User: The target is an SRPBCC domain-containing protein from Xanthocytophaga, possibly just one domain of it, and the starting design is a 64-residue minibinder.

Target: MTQATTVQKSILINAPTAKVWHAITDPAMIKQLFFGTTVESEWKVGGPIVYHGEWEGNSYIDKGTILQLEPEKRFQHTYWSSVSGTTDAPENYATITYEITQEGNQSRLAITQDNVISEKTGDGWQQLLENMKKILETNS

Starting design: DDADDEAVLIALLALYGFSVPGEQFLVIQLYKKAKTEDEFAAALRKHGLDAEEGRKVWREVRRR

Co-folded model of the target and the binder:
């Protein structure tokens, strides 16, 4: 019997908090970092956030509600995927939390995702964070 | 059939940790396109995904 768990990963990025905030909120950055995903949102707390994925005529929708949106500090939303094999019901949603803190001239980005089946999802987040770091430090 | 294989694939992706947003959908598409385990693993590496966990998923889907 598989139990849900929480994964948490962080990375130190040599970039200002504004650049890190841009990376997690800008549609082009999201598409690059999140495997071709297109975001649609009015960016309001309590409002929807929808991620669309399309590949060779196939599509999916991931969706949730924005719980917190503090520029350059904290972005939190719920999350459910249409390809998760679960019903669109509250118990099948995760909460994903991004936290940005300034550490000297650098920024720390921490990501938390609950309600995952495997701690191995943390390895996926680590790779995403390392790719983000590479992109942001190259473009600075 | 293909529908049964896809349901098994989806369940296994969650078990093997492919749950970062956008990741699961892409892996499903790469699985459907690949003709061999090696092609699947290579495609996963190309997209920055865990090829070794992907090989395990490939083998388990095909053991049914």
């Amino acid at each position: 019997m598989t139990q849900a768990t929480t994964v948490q990963k962080s990375i130190l990025i040599n970039a200002p908090t504004a650049k890190v905030w841009h990376a997690i909120t800008d549609p082009a950055m999201i598409k690059q970092l999140f495997f071709g995903t297109t975001v649609e949102s009015e960016w309001k707390v309590g409002g929807p956030i929808v991620y669309h994925g399309e590949w060779e005529g196939n599509s999916y929708i991931d969706k949730g509600t924005i719980l917190q949106l503090e520029p350059e500090k904290r972005f939190q939303h719920t999350y459910w995927s249409s390809v998760s094999g679960t019903t669109d019901a509250p118990e099948n949603y995760a909460t994903i939390t991004y936290e940005i803190t300034q550490e000297g001239n650098q920024s720390r980005l921490a990501i938390t995702q609950d309600n995952v089946i495997s701690e191995k999802t943390g390895d996926g987040w680590q790779q995403l964070l390392e790719n983000m770091k590479k992109i942001l430090e190259t473009n600075s | 059939d293909d529908a049964d294989d896809e349901a098994v694939l989806i369940a296994l992706l969650a078990l093997y940790g492919f749950s970062v947003p956008g990741e699961q959908f892409l892996v499903i598409q790469l699985y459907k396109k690949a003709k061999t385990e090696d092609e699947f693993a290579a495609a996963l590496r190309k997209h920055g995904l865990d090829a070794e966990e992907g090989r395990k998923v490939w083998r388990e889907v095909r053991r049914r």

How does the binder sit?

Advisor: All structures and binding outcomes here are computed predictions, not measurements. The loop after the binder's first helix lies along the target: S19 makes a backbone hydrogen bond to target Q113, V20 rests against target G124 and W125, and P21 meets target Y79, I96 and W125. From the binder's second helix, F25, L26, Q29 and L30 gather around target W55. Binder K33 and E53 form salt bridges with target E56 and K120, respectively.

User: Consider I10R/V20P/Q29K in the binder. Does it raise, lower, or preserve predicted binding?

Advisor: Lowers it sharply, leaving no reliable pose. Binder I10 originally touches target S84, and Q29 hydrogen-bonds to target N58. The mutant puts positive charges at both sites, and proline constrains the backbone beside target W125. Any of these could be responsible.

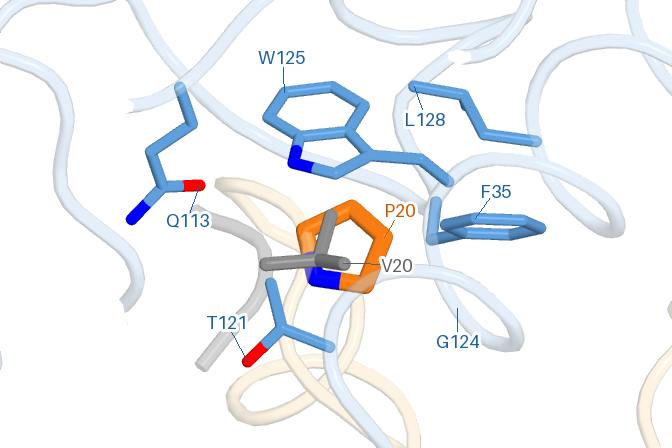
Binder V20P near target G124 and W125, with the old side chain gray, the new one orange and target residues blue. These views use one predicted model apiece and draw its polar contacts as dashes; the discussion ignores those that don't recur across predictions.

User: Which better describes G17S/F25S/Q29R: a stronger predicted binder than the running best, or a weaker one?

Advisor: A much weaker one, with no trustworthy placement. Binder F25 spreads across target W55, Y60 and their neighbors, a surface serine is too small to cover. The mutant also alters G17, whose backbone bonds to target T121, and again replaces Q29, so the cause stays open.

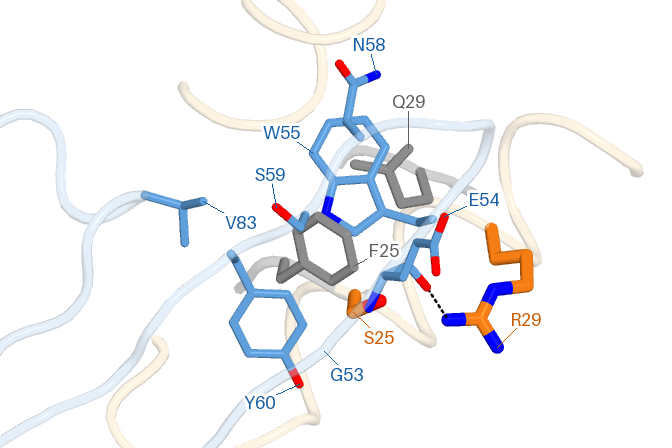
Binder F25S and Q29R with target W55, N58 and Y60.

User: Relative to the running best, is V20L predicted to bind tighter or looser?

Advisor: Tighter, and it becomes the running best. Leucine keeps valine's contacts with target G124 and W125, reaches target F35 and L128, and gains a backbone hydrogen bond to target Y79. The longer side chain probably fills this hydrophobic pocket better. Elsewhere, binder G22 gains a backbone bond to target D62, while binder Q24 loses its hold on target V83.

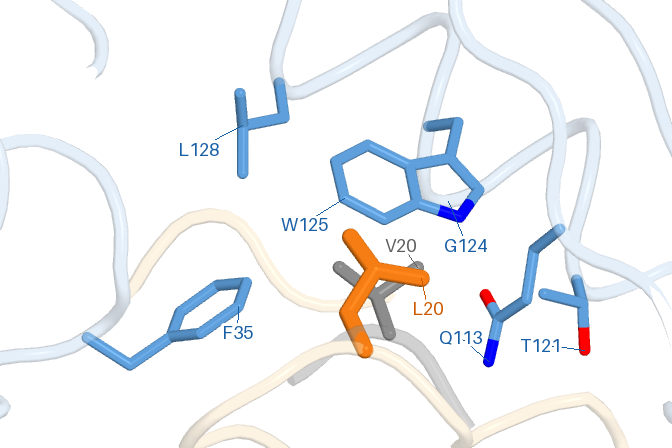
Binder V20L among target F35, G124, W125 and L128.

User: Give me a call on A14Q/L15F/G22W: keep, cut, or indifferent?

Advisor: Cut; predicted binding worsens greatly, and the pose becomes uncertain. Binder A14 and L15 both lie against target I117, and G22 brings its backbone close to target D62. Tryptophan may not fit where glycine sits, though all the replacements add bulk.

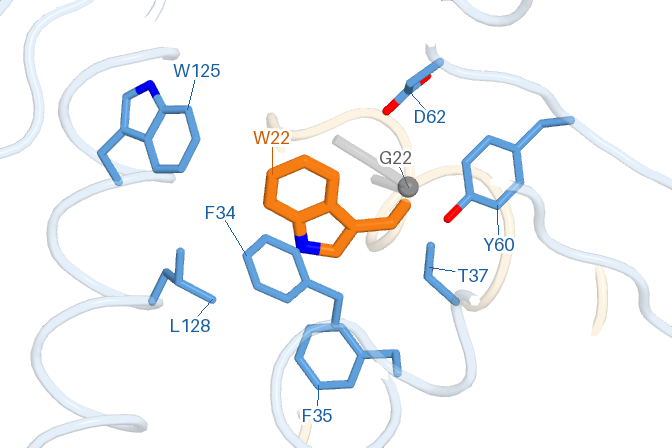
Binder G22W near target F35, Y60 and D62.

User: Consider A14L/L15A/L20V. Does predicted binding rise, fall, or hold?

Advisor: It falls steeply, with no dependable pose. Valine presumably gives up leucine's reach to target F35 and L128, but the starting design docks with valine there. That suggests the changes beside target I117, at binder positions 14 and 15, also contribute, separately or together.

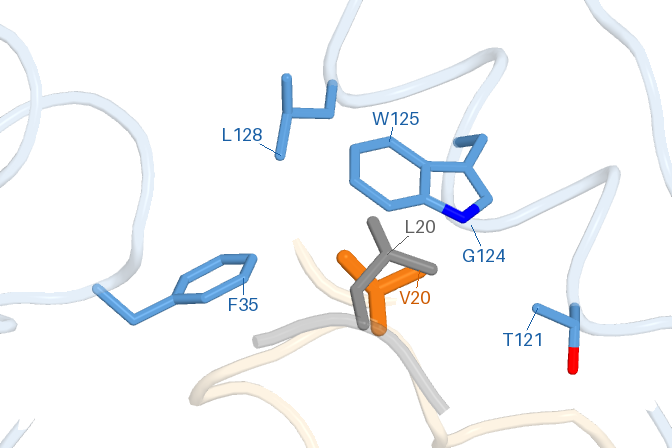
Binder L20V with target F35, W125 and L128.

User: Is L20G/G22Y/F25Y a stronger or a weaker predicted binder than the running best?

Advisor: Far weaker, and its position is unresolved. Glycine removes the binder side chain beside target W125, tyrosine at 22 adds bulk near target D62, and tyrosine at 25 adds a hydroxyl to the ring lying against target Y60. The emptied pocket is a plausible cause, but is not isolated.

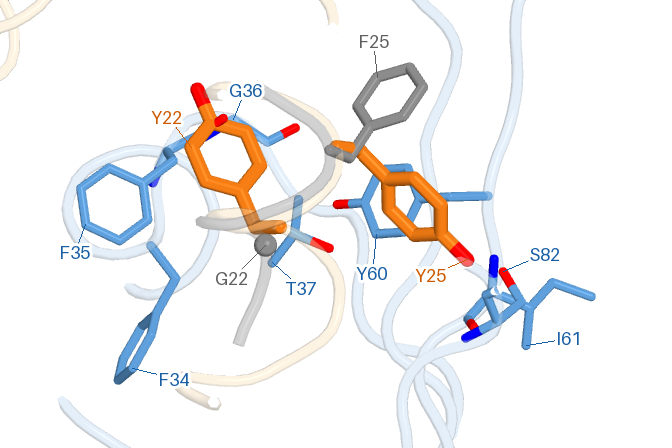
Binder F25Y and G22Y, laid onto the earlier pose, near target F35, T37 and Y60.

User: Relative to the running best, is Y16F/L26T/Q29E tighter or looser in the predictions?

Advisor: Much looser, without a credible docking. Binder Y16 only grazes target S118 and K120, so the other mutations look likelier causes. Threonine offers target F35 less hydrophobic surface than L26 does, and glutamate replaces the neutral partner of target N58 with a charge near target E56.

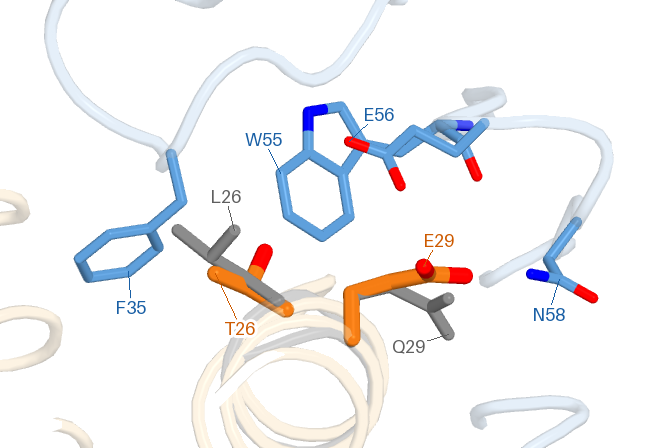
Binder Q29E and L26T, laid onto the earlier pose, with target F35, W55, E56 and N58.

User: Give me a call on S19N: keep, cut, or indifferent?

Advisor: Cut; predicted binding worsens. Asparagine retains serine's hydrogen bonds to target Q113 and T121, but neighboring binder G17 loses its backbone bond to T121. The larger side chain may nudge the loop out of place.

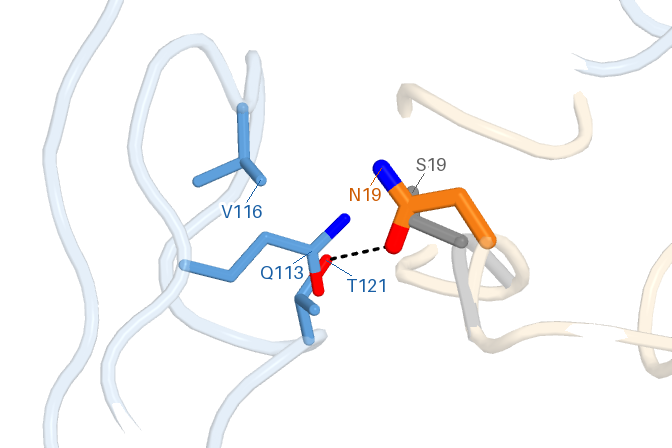
Binder S19N beside target Q113 and T121.

User: Consider D50N. What does it do to predicted binding?

Advisor: Raises it, so N50 carries forward. Binder D50 sits close to target D123, negative beside negative. Asparagine is similar in shape but neutral, and only brushes target D123 and Q127, so relief of repulsion is the likely benefit. Binder P21 also picks up a contact with target Y51.

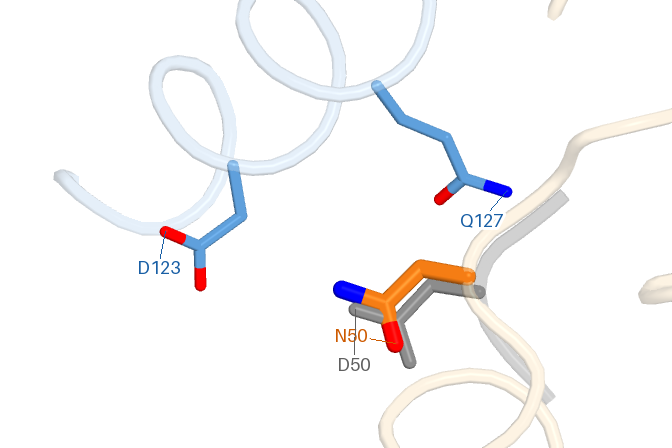
Binder D50N with target D123 and Q127.

User: Which describes L15N/E23W/F25L: a stronger predicted binder, or a weaker one?

Advisor: A far weaker one, whose placement cannot be trusted. Asparagine replaces the binder leucine touching target T2 and I117, tryptophan adds bulk by target F35, and leucine removes the aromatic ring beside target W55 and Y60. Their effects cannot be separated.

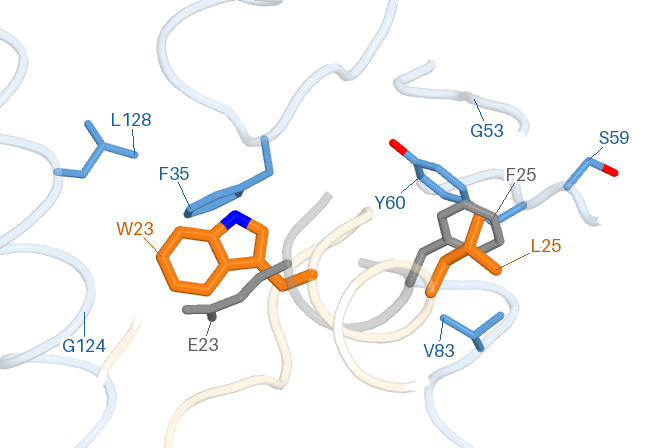
Binder F25L and E23W, laid onto the earlier pose, near target F35, Y60 and V83.

User: Against the running best, is D1S/G48N/L49M predicted to be tighter or looser?

Advisor: Tighter, and all three mutations carry forward. The contacts do not explain why. Binder position 1 has no lasting target contact either way, N48 keeps glycine's backbone hydrogen bond to target Q127, and M49 meets target F35 as leucine does.

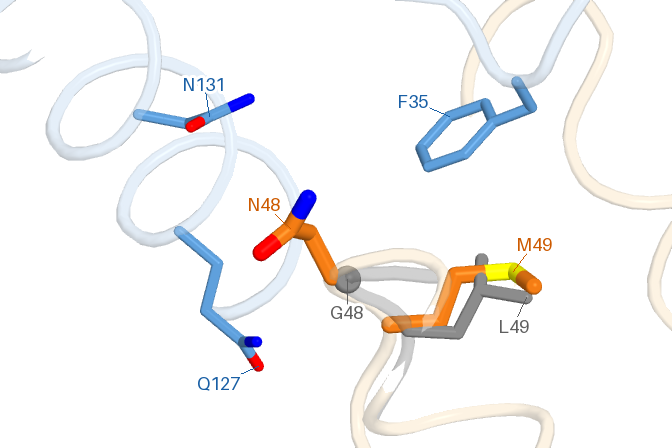
Binder G48N and L49M with target F35, Q127 and N131.

User: Your call on A14L/L15E/Q24L: keep, cut, or indifferent?

Advisor: Keep; predicted binding improves, making this the running best. Binder Q24 only skims the target, whereas L24 settles against target V83 and S84. L14 offers target I117 a larger hydrophobic side chain than alanine, while E15 loses I117 but keeps its backbone bond to target S118. Elsewhere, binder L30 meets target W55 and binder E53 pairs with target K120, though binder K56 also nears that lysine. Better hydrophobic packing is a plausible reason, but no mutation alone earns the credit.

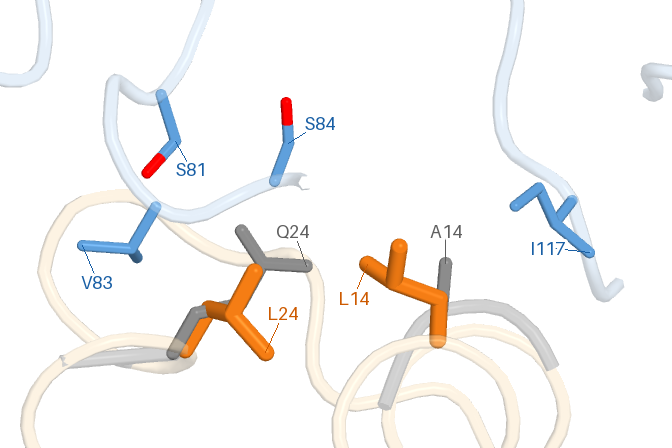
Binder Q24L and A14L with target V83, S84 and I117.

User: Consider Y16W. Does it raise, lower, or preserve predicted binding?

Advisor: Roughly preserves it, so Y16 stays. Either ring leans against target K120. With tryptophan, binder E53 loses its salt bridge to K120 and nears target D123, and binder S19 loses a hydrogen bond to target T121, but binder K56 no longer sits close to K120. These changes may offset each other.

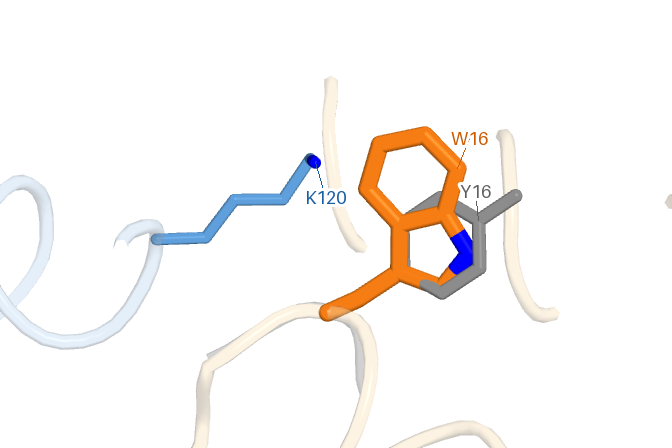
Binder Y16W beside target K120.

User: Is L20Q/L24F/L26V a stronger or a weaker predicted binder than the running best?

Advisor: A much weaker one. Binder Q20 hydrogen-bonds to the backbone of target G124 but loses target F35, placing a polar group in a hydrophobic pocket. V26 no longer reaches target W55, while F24 keeps leucine's partners. Binder S19 also loses its bond to target Q113. The changes at 20 and 26 are the likelier causes.

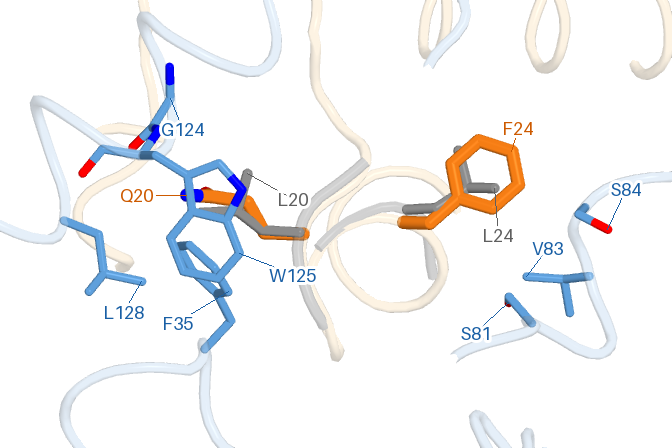
Binder L20Q and L24F with target F35, V83, S84 and W125.

User: Relative to the running best, is L14K/P21S/L26F predicted to bind tighter or looser?

Advisor: Far looser, and the pose shifts. Binder S21 leaves proline's pocket of target F34, Y79, I96 and W125, instead hydrogen-bonding to target D62 and S81. K14 trades target I117 for a bond to the backbone of target V83, and F26 loses target W55. The new polar contacts apparently cannot make up for the lost packing and the broken backbone bonds to target Q113 and S118.

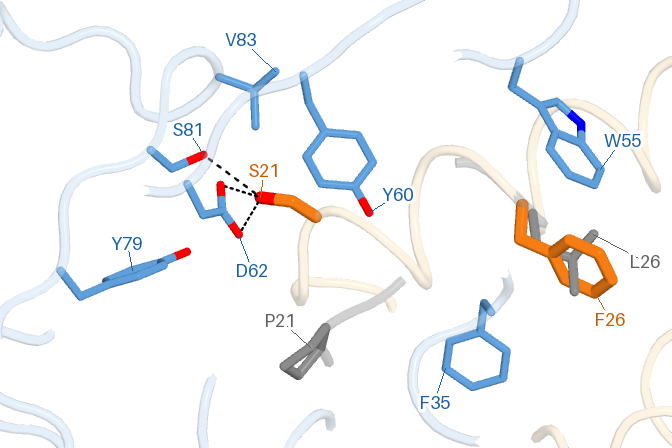
Binder P21S and L26F, with the old binder laid onto the new pose, near target F35, W55, D62 and Y79.

User: Give me a call on E15L: keep, cut, or indifferent?

Advisor: Indifferent; predicted binding is about flat, and E15 stays. Leucine regains target I117, and both residues bond to target S118 through the backbone. This suggests that the earlier gain from A14L/L15E/Q24L comes mainly from one or both of its new leucines.

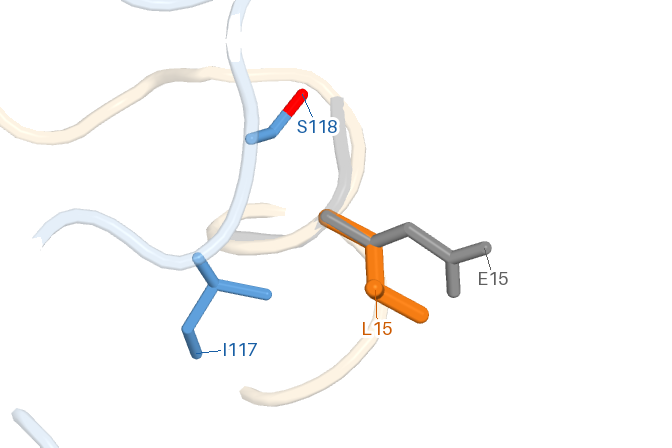
Binder E15L with target I117 and S118.

User: Consider L20E. Does predicted binding rise, fall, or hold?

Advisor: It falls sharply, and no convincing pose remains. Binder L20 nestles among target F35, G124, W125 and L128. Burying a carboxylate there would strip away its water with little compensation, which probably explains why this mutation alone is so damaging.

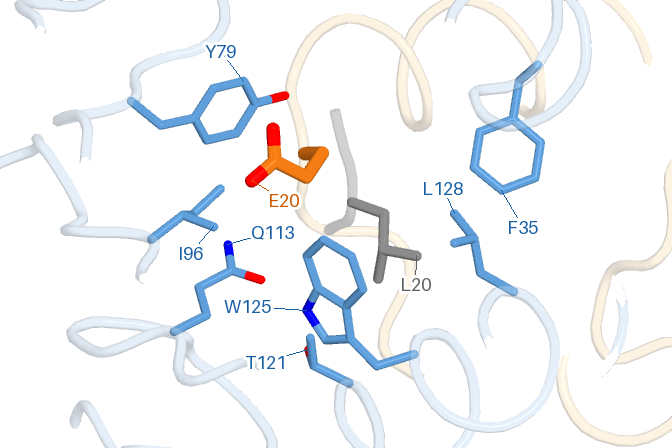
Binder L20E, laid onto the earlier pose, with target F35, W125 and L128.

User: Which describes E15R/P21L/F25M: a stronger predicted binder than the running best, or a weaker one?

Advisor: A far weaker one. Binder R15 keeps the backbone bond to target S118. L21 reaches target Y51 and H77 but loses W125, and M25 covers less than phenylalanine, giving up target E54 and S59. Binder S19 loses its bond to target Q113. Both replacements at 21 and 25 are hydrophobic, so shape probably matters too.

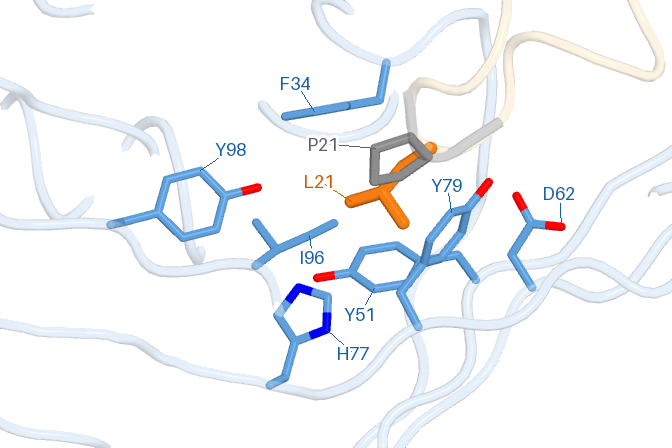
Binder P21L among target F34, Y51, H77, Y79 and I96.

User: Which design is best overall, and what does this target want?

Advisor: The best carries D1S/A14L/L15E/V20L/Q24L/G48N/L49M/D50N. It is predicted to bind far better than the start, with a confidently modeled interface.

Final design: SDADDEAVLIALLLEYGFSLPGELFLVIQLYKKAKTEDEFAAALRKHNMNAEEGRKVWREVRRR

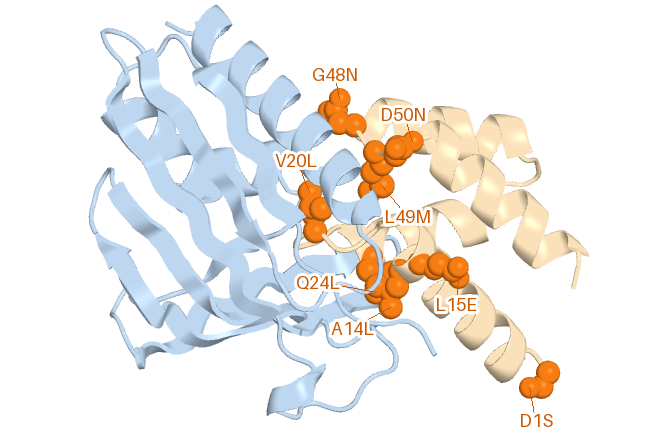
The final complex, with the target pale blue, the binder pale orange and side chains that differ from the start as orange spheres.

The predictions favor a hydrophobic center held by backbone hydrogen bonds. The clearest preferences come from single mutations in the binder: leucine at 20 for the pocket beside target W125, serine over asparagine at 19, and neutral asparagine at 50 beside target D123. Binder position 15 accepts leucine or glutamate, and 16 accepts tyrosine or tryptophan.

The predictions also favor binder L14 against target I117 and L24 against target V83, a compact P21 by target Y79, G22 by target D62, and F25, L26 and Q29 around target W55. That evidence is less direct, because those positions change only alongside others.

They argue against a buried charge at binder position 20, an acid facing target D123, and changes that disturb the loop's backbone bonds or trade hydrophobic packing for new polar contacts.